# Mutating a nanobody against a Pseudomonas Rap1a domain protein

The target is a Rap1a immunity protein domain-containing protein from Pseudomonas, possibly just one domain of it.

Target sequence: MDGVYMGYISGVSDFSNGILYCAPPGVTNGQNVAVVTKFLKANPEKWTEQAASLIVQALTKAYPACKTK

Starting nanobody (VHH): QVQLVESGGGLVQAGGSLRLSCAVSGRDPNAVFLGWFRQAPGKEREFVATIEYDGGFTLYADSVKGRFTISRDTAKNMVFLQMNSLKIEDTALYYCAVMRDSYDPSRGKYLFLAYWGQGTQVTVSS

The site combines helical target residues, including Tyr8, Val12, Phe15 and Ala52 through Thr60, with loop residues such as Ile19, Leu20, Glu49 and Gln50. At the start, the binder's CDR3 lies against Tyr8, Val12 and Phe15, CDR1 and CDR2 cover the Gln50–Thr60 stretch, and two framework phenylalanines meet Ile19 and Leu20.

All structures and binding outcomes here come from computation, not measurement. Numbering runs sequentially along each chain rather than by an antibody scheme. Each round mutates the working design, meaning the best so far, and is compared with it.

## Round 1: A31G/D54F

Is A31G/D54F expected to increase affinity for the target?

Result: No, a decrease is expected. Binder position 31 keeps its backbone hydrogen bond to target Gln50, and position 54 only grazes Gln50 as either aspartate or phenylalanine. The contacts do not explain the drop, and the starting nanobody remains the working design.

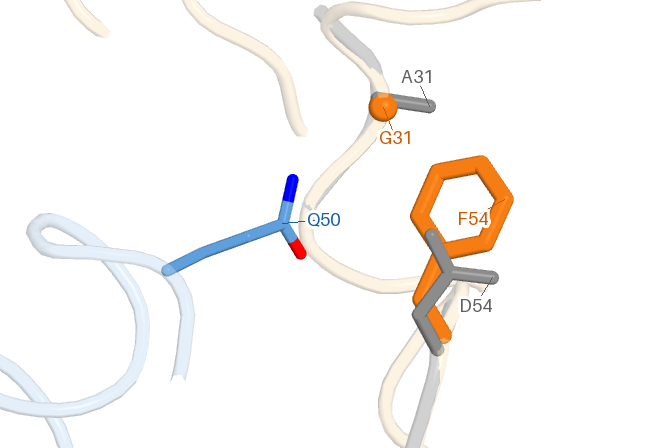
A31G/D54F near target Gln50, with old side chains gray, new ones orange and target residues blue. Only one of the repeated predictions is pictured each time, with dashes for its possible hydrogen bonds; the description keeps to bonds found in a majority of the models.

## Round 2: F57P/F112T

Would swapping in F57P/F112T be an upgrade?

Result: No, a large predicted downgrade, with no reliable pose. In the working design, Phe57 rests on target Gln57, and Phe112 on target Val12, Phe15 and Ala52. Removing both rings probably leaves too little surface to hold the binder in place.

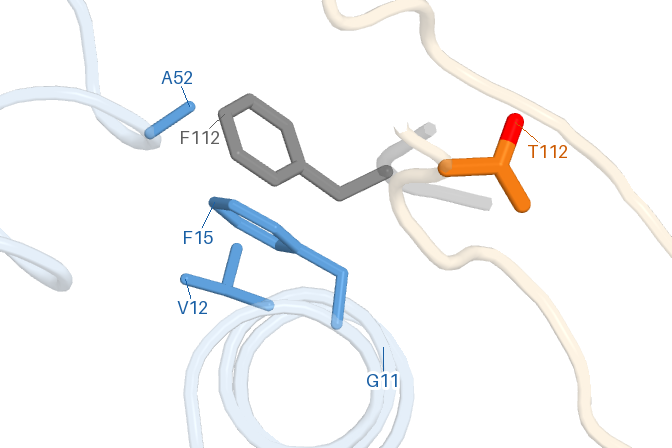
F112T beside target Gly11, Val12, Phe15 and Ala52.

## Round 3: F112V/A114I

Is the interaction likely to be reinforced by F112V/A114I?

Result: No, it is likely to be badly undermined, and the binder's placement becomes uncertain. Both original CDR3 residues touch target Phe15. The replacements are hydrophobic too, so shape may be the problem: valine reaches less far than phenylalanine, while isoleucine needs more room than alanine.

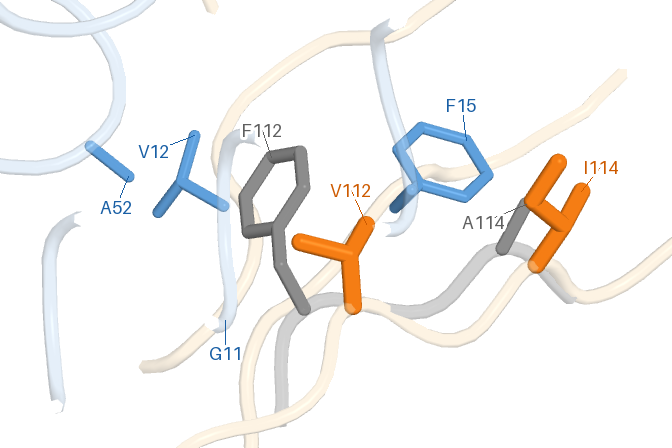
F112V/A114I with target Gly11, Val12, Phe15 and Ala52.

## Round 4: D101F/Y110I

Does D101F/Y110I outperform the working design?

Result: No, it is predicted to underperform by far, without a dependable pose. Binder Asp101 lies against target Tyr8 and hydrogen-bonds to it, a bond that a phenylalanine side chain cannot make. Binder Tyr110 has no steady contact to lose, though it might support the loop.

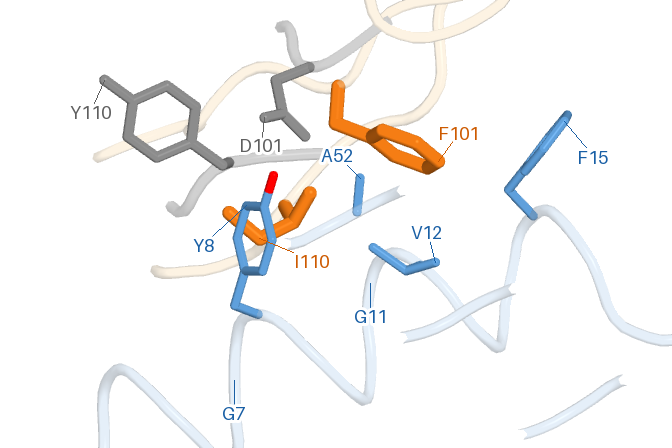
D101F/Y110I with target Gly7, Tyr8, Gly11, Val12, Phe15 and Ala52.

## Round 5: F33M/Y110W

Should F33M/Y110W raise affinity?

Result: No, a large decrease is expected, and no pose is convincing. Binder Phe33 sits on target Ser53 and Val56, where flexible methionine may be a poor substitute for a flat ring. The larger ring at 110, a position without steady contact, could also contribute.

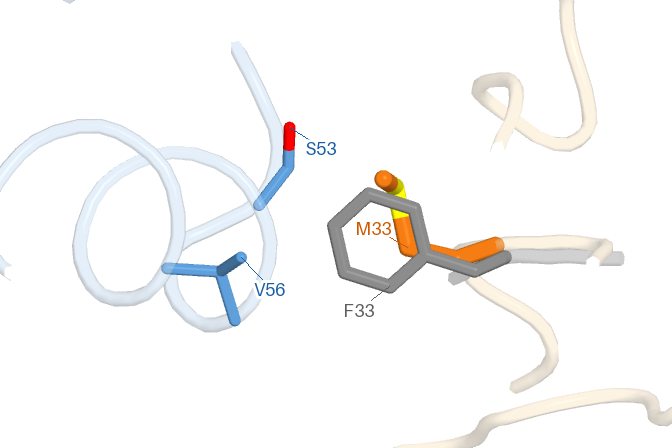
F33M beside target Ser53 and Val56.

## Round 6: L113P/A114N

Suppose L113P/A114N goes in. Is that an upgrade?

Result: No, a steep downgrade in modelled binding. Binder Leu113 brushes target Phe15 and Ala114 packs against it, but neither replacement holds a contact. Proline may distort the loop, and polar asparagine is a poor match for a nonpolar ring. Binder Tyr110 gains a contact with target Gly11, evidently not enough.

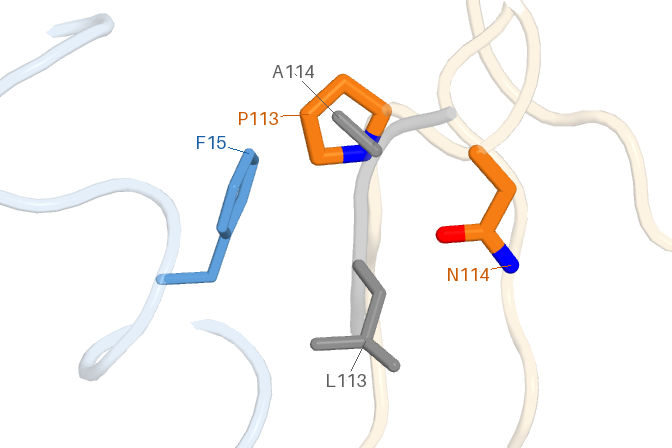
L113P/A114N near target Phe15.

## Round 7: F33M/F57L

Is F33M/F57L likely to reinforce the interaction?

Result: No, it is predicted to weaken it severely, leaving the pose unresolved. Binder Phe33 and Phe57 cover target Ser53, Val56 and Gln57. Both replacements stay hydrophobic, which suggests that ring shape matters along this helix.

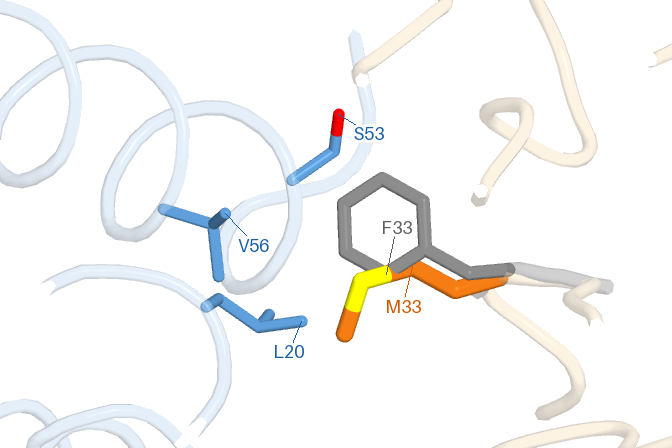
F33M laid onto the earlier design's pose, with target Leu20, Ser53 and Val56.

## Round 8: F57T/A114Y

Is it correct that F57T/A114Y outperforms the working design?

Result: Incorrect; its computed binding is far poorer, with no trustworthy pose. Threonine offers target Gln57 much less surface than binder Phe57 does, and tyrosine may crowd the spot where Ala114 meets target Phe15.

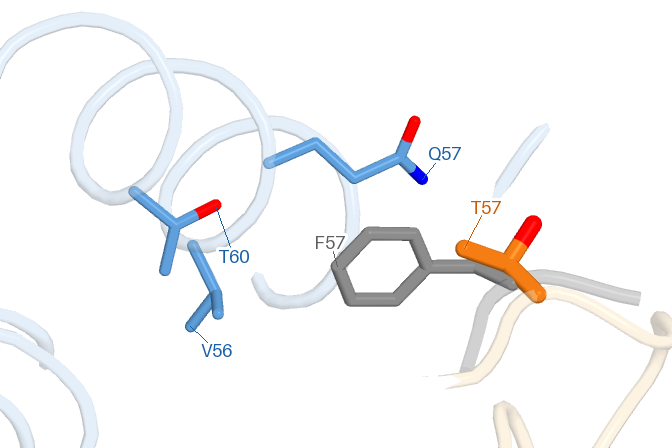
F57T laid onto the earlier design's pose, with target Val56, Gln57 and Thr60.

## Round 9: A31L/L59K

Is higher affinity expected from A31L/L59K?

Result: No, much lower affinity is expected, and the binder finds no settled position. Binder Leu59 nestles against target Leu20 and Thr60, a largely nonpolar patch that probably disfavors lysine's charge. Position 31 bonds to target Gln50 through its backbone, so leucine's role is unclear.

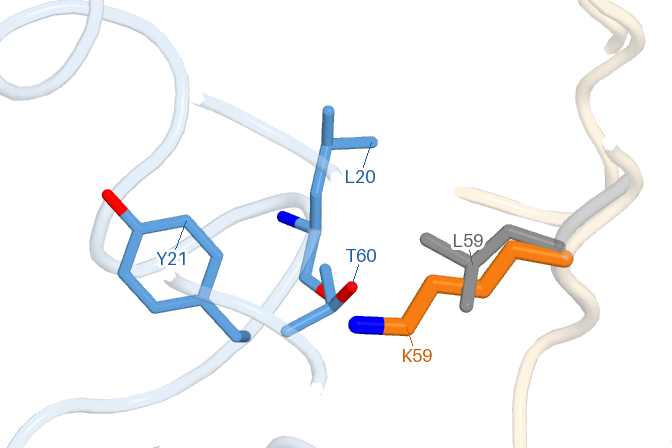
L59K laid onto the earlier design's pose, with target Leu20, Tyr21 and Thr60.

## Round 10: E52S/K109R

Would E52S/K109R be an upgrade for binding?

Result: Yes, a predicted upgrade, and it becomes the working design. Binder Glu52 hydrogen-bonds to target Ser53 and packs against it, but sits near the like-charged target Glu49. Serine hardly touches Ser53 and removes that charge, although binder Asp54 now lies near Glu49. Arg109 forms a salt bridge with target Asp14, where lysine had no steady contact. Either electrostatic change could account for the gain.

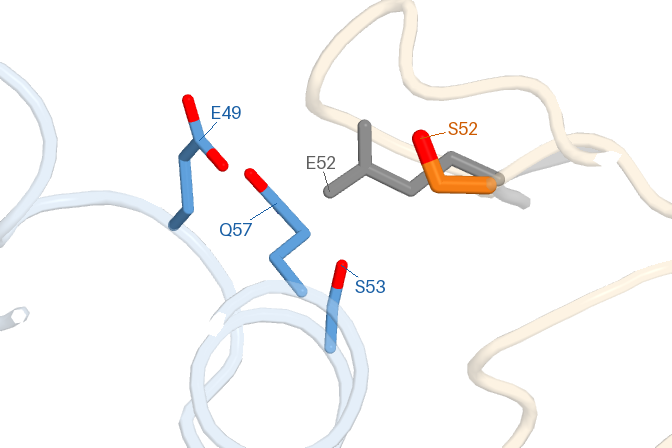
E52S with target Glu49, Ser53 and Gln57.

## Round 11: G56S/L113I

Is the interaction likely to be reinforced by G56S/L113I?

Result: Yes, it is likely reinforced, and both mutations carry forward. Binder Ser56 just reaches target Glu49, which glycine did not, and Ile113 packs against target Phe15, which leucine only brushed.

CDR3 also appears to resettle. Phe112 gives up its packing on target Val12 and Phe15, and Asp101 its packing on target Tyr8. Arg109 now rests on Tyr8 and Tyr110 on target Gly11, while framework Asp62 meets target Ala65. The gain may come from this wider shift.

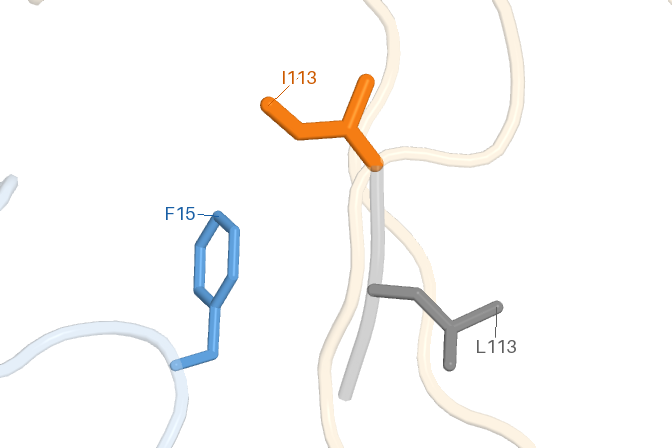
L113I beside target Phe15.

## Round 12: N30V/S52Y

Does N30V/S52Y outperform the working design?

Result: No, it falls far behind in predicted binding, with no credible pose. Binder Asn30 has no steady contact, and Ser52 only skims target Ser53. Position 52 has accommodated glutamate, but a rigid tyrosine ring may be too bulky there.

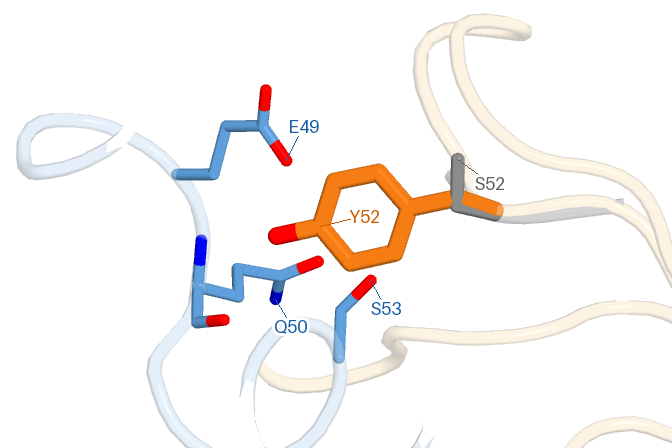
S52Y laid onto the earlier design's pose, with target Glu49, Gln50 and Ser53.

## Round 13: R109E/L111I

Is R109E/L111I expected to increase affinity?

Result: No, a decrease is expected. In the working design, Arg109 lies on target Tyr8, while Leu111 covers target Val12 and Phe15 and makes a backbone-to-backbone hydrogen bond with Gly11. Neither replacement keeps a steady contact. Binder Asp62, Tyr110 and Ile113 lose theirs too, while Asp101 and Phe112 regain earlier packing. Charge reversal near target Asp14, or branching close to the backbone at 111, may undo the loop's arrangement.

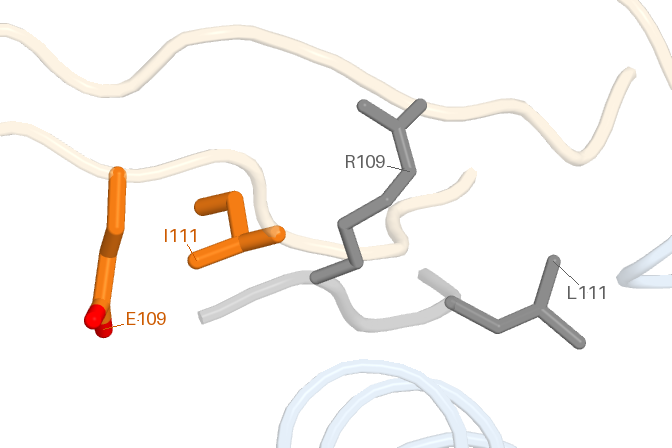
R109E/L111I with the old binder laid onto the new pose and no target residue close enough to draw.

## Round 14: L59F/L111V

Suppose someone swaps in L59F/L111V. Is that an upgrade?

Result: No, a large predicted downgrade. Binder Phe59 keeps target Thr60 but loses Leu20. Val111 loses leucine's packing and backbone bond, and Arg109 and Tyr110 lose their packing as Asp101 and Phe112 regain some. Valine branches close to the backbone like isoleucine, so both may be the wrong shape for 111.

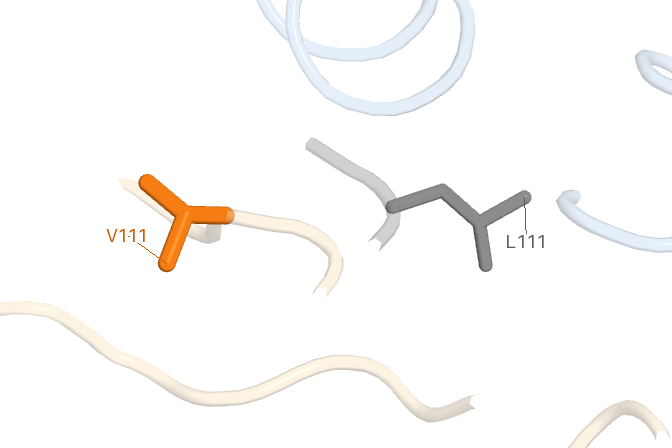
L111V with the old binder laid onto the new pose and no target residue close enough to draw.

## Round 15: V32N/R109N

Is V32N/R109N likely to reinforce the interaction?

Result: No, it is likely to undermine it greatly, and no clear pose emerges. Binder Val32 fits against target Ala52 and Ser53, where burying a polar amide may be costly. Asparagine at 109 also lacks the reach that lets arginine lie on target Tyr8.

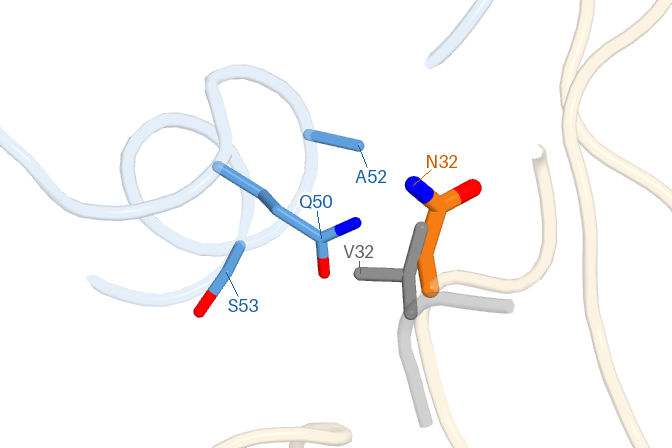
V32N with target Gln50, Ala52 and Ser53.

## Round 16: N30S/L59D

Is it correct that N30S/L59D outperforms the working design?

Result: Incorrect; it is modelled to bind far less well. Binder position 30 stays out of steady contact, while short, charged Asp59 scarcely reaches target Leu20 and Thr60, the likelier cause. Binder Phe57 spreads onto target Val56 and Thr60, and a Ser63 contact with target Thr68 replaces that of Asp62 with Ala65, without making up the loss.

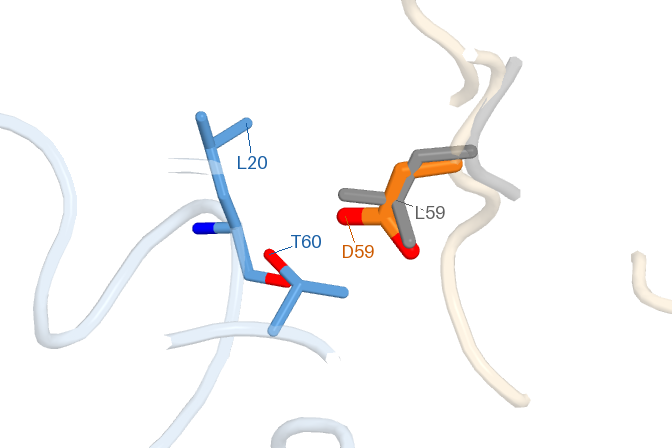
L59D beside target Leu20 and Thr60.

## Round 17: F57L/L59I

Should F57L/L59I increase affinity?

Result: No, a large decrease is expected, and the binder adopts a different pose. Position 57 moves from target Gln57 to Gln50 and Ala52, and position 59 from target Leu20 and Thr60 to Ser53 and Val56. Even conservative swaps here seem able to displace CDR2.

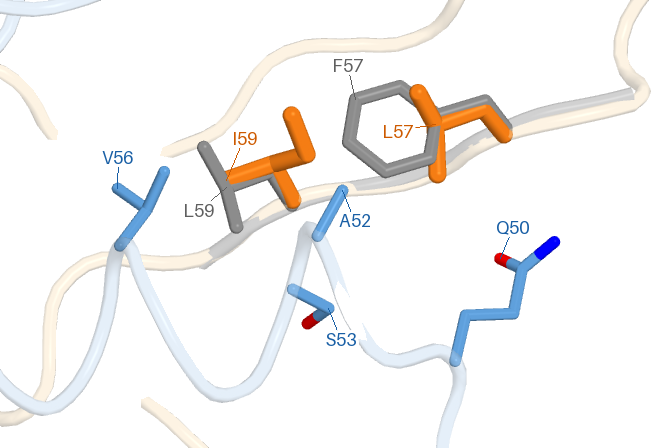
F57L/L59I with the old binder laid onto the new pose, near target Gln50, Ala52, Ser53 and Val56.

## Round 18: A31I/F112K

Would swapping in A31I/F112K be an upgrade?

Result: Yes, a predicted upgrade, and both mutations are kept. Binder Ile31 retains the backbone bond to target Gln50. Unlike in rounds 2 and 3, Phe112 now only grazes target Phe15, as does lysine, so the ring has probably become dispensable. The gain may be indirect: binder Asp101 packs against target Tyr8 again, and Arg109 adds a hydrogen bond to it.

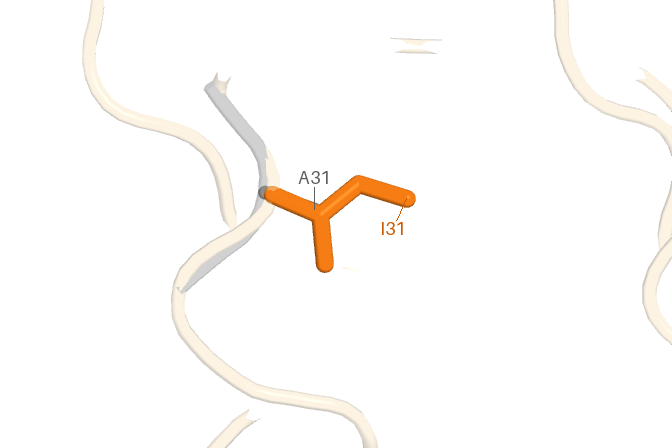
A31I, with no target residue close enough to draw.

## What does this target want from a binder?

The best design carries A31I/E52S/G56S/K109R/F112K/L113I. It has a confidently modelled interface and is predicted to bind far better than the start.

Final sequence: QVQLVESGGGLVQAGGSLRLSCAVSGRDPNIVFLGWFRQAPGKEREFVATISYDGSFTLYADSVKGRFTISRDTAKNMVFLQMNSLKIEDTALYYCAVMRDSYDPSRGRYLKIAYWGQGTQVTVSS

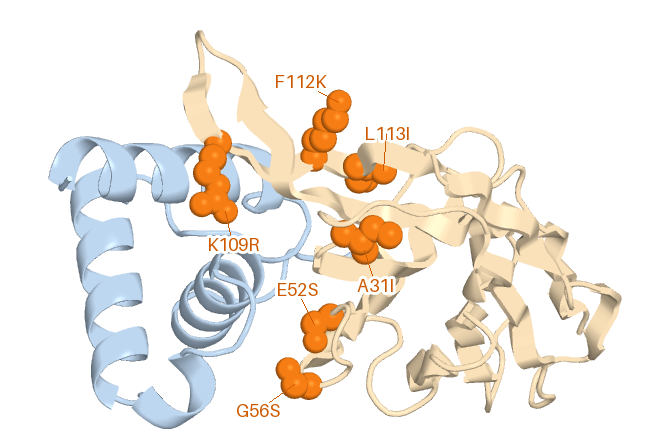
The whole final complex, with the target pale blue, the binder pale orange and changed side chains as orange spheres.

Mutations come in pairs throughout, so preferences at single positions are inferences. In CDR3, the predictions favor Asp101 and Arg109 as hydrogen-bonding partners for target Tyr8, and Leu111 bonding to Gly11 while covering Val12 and Phe15. Nonpolar Met99 and Ile113 also meet Phe15.

Along the target's other helical stretch, they favor a backbone bond from binder position 31 to Gln50, nonpolar Val32, aromatic rings at 33 and 57, and a small neutral residue at 52. Leucine is preferred at 59, against target Leu20 and Thr60. Framework Phe37 and Phe47, never varied, cover the Ile19–Leu20 loop.

The predictions argue against charge or altered shape at binder position 59, bulk at 52, larger side chains at 114, valine or isoleucine at 111, and removing the ring at 112 while it still carries the contact with target Val12 and Phe15.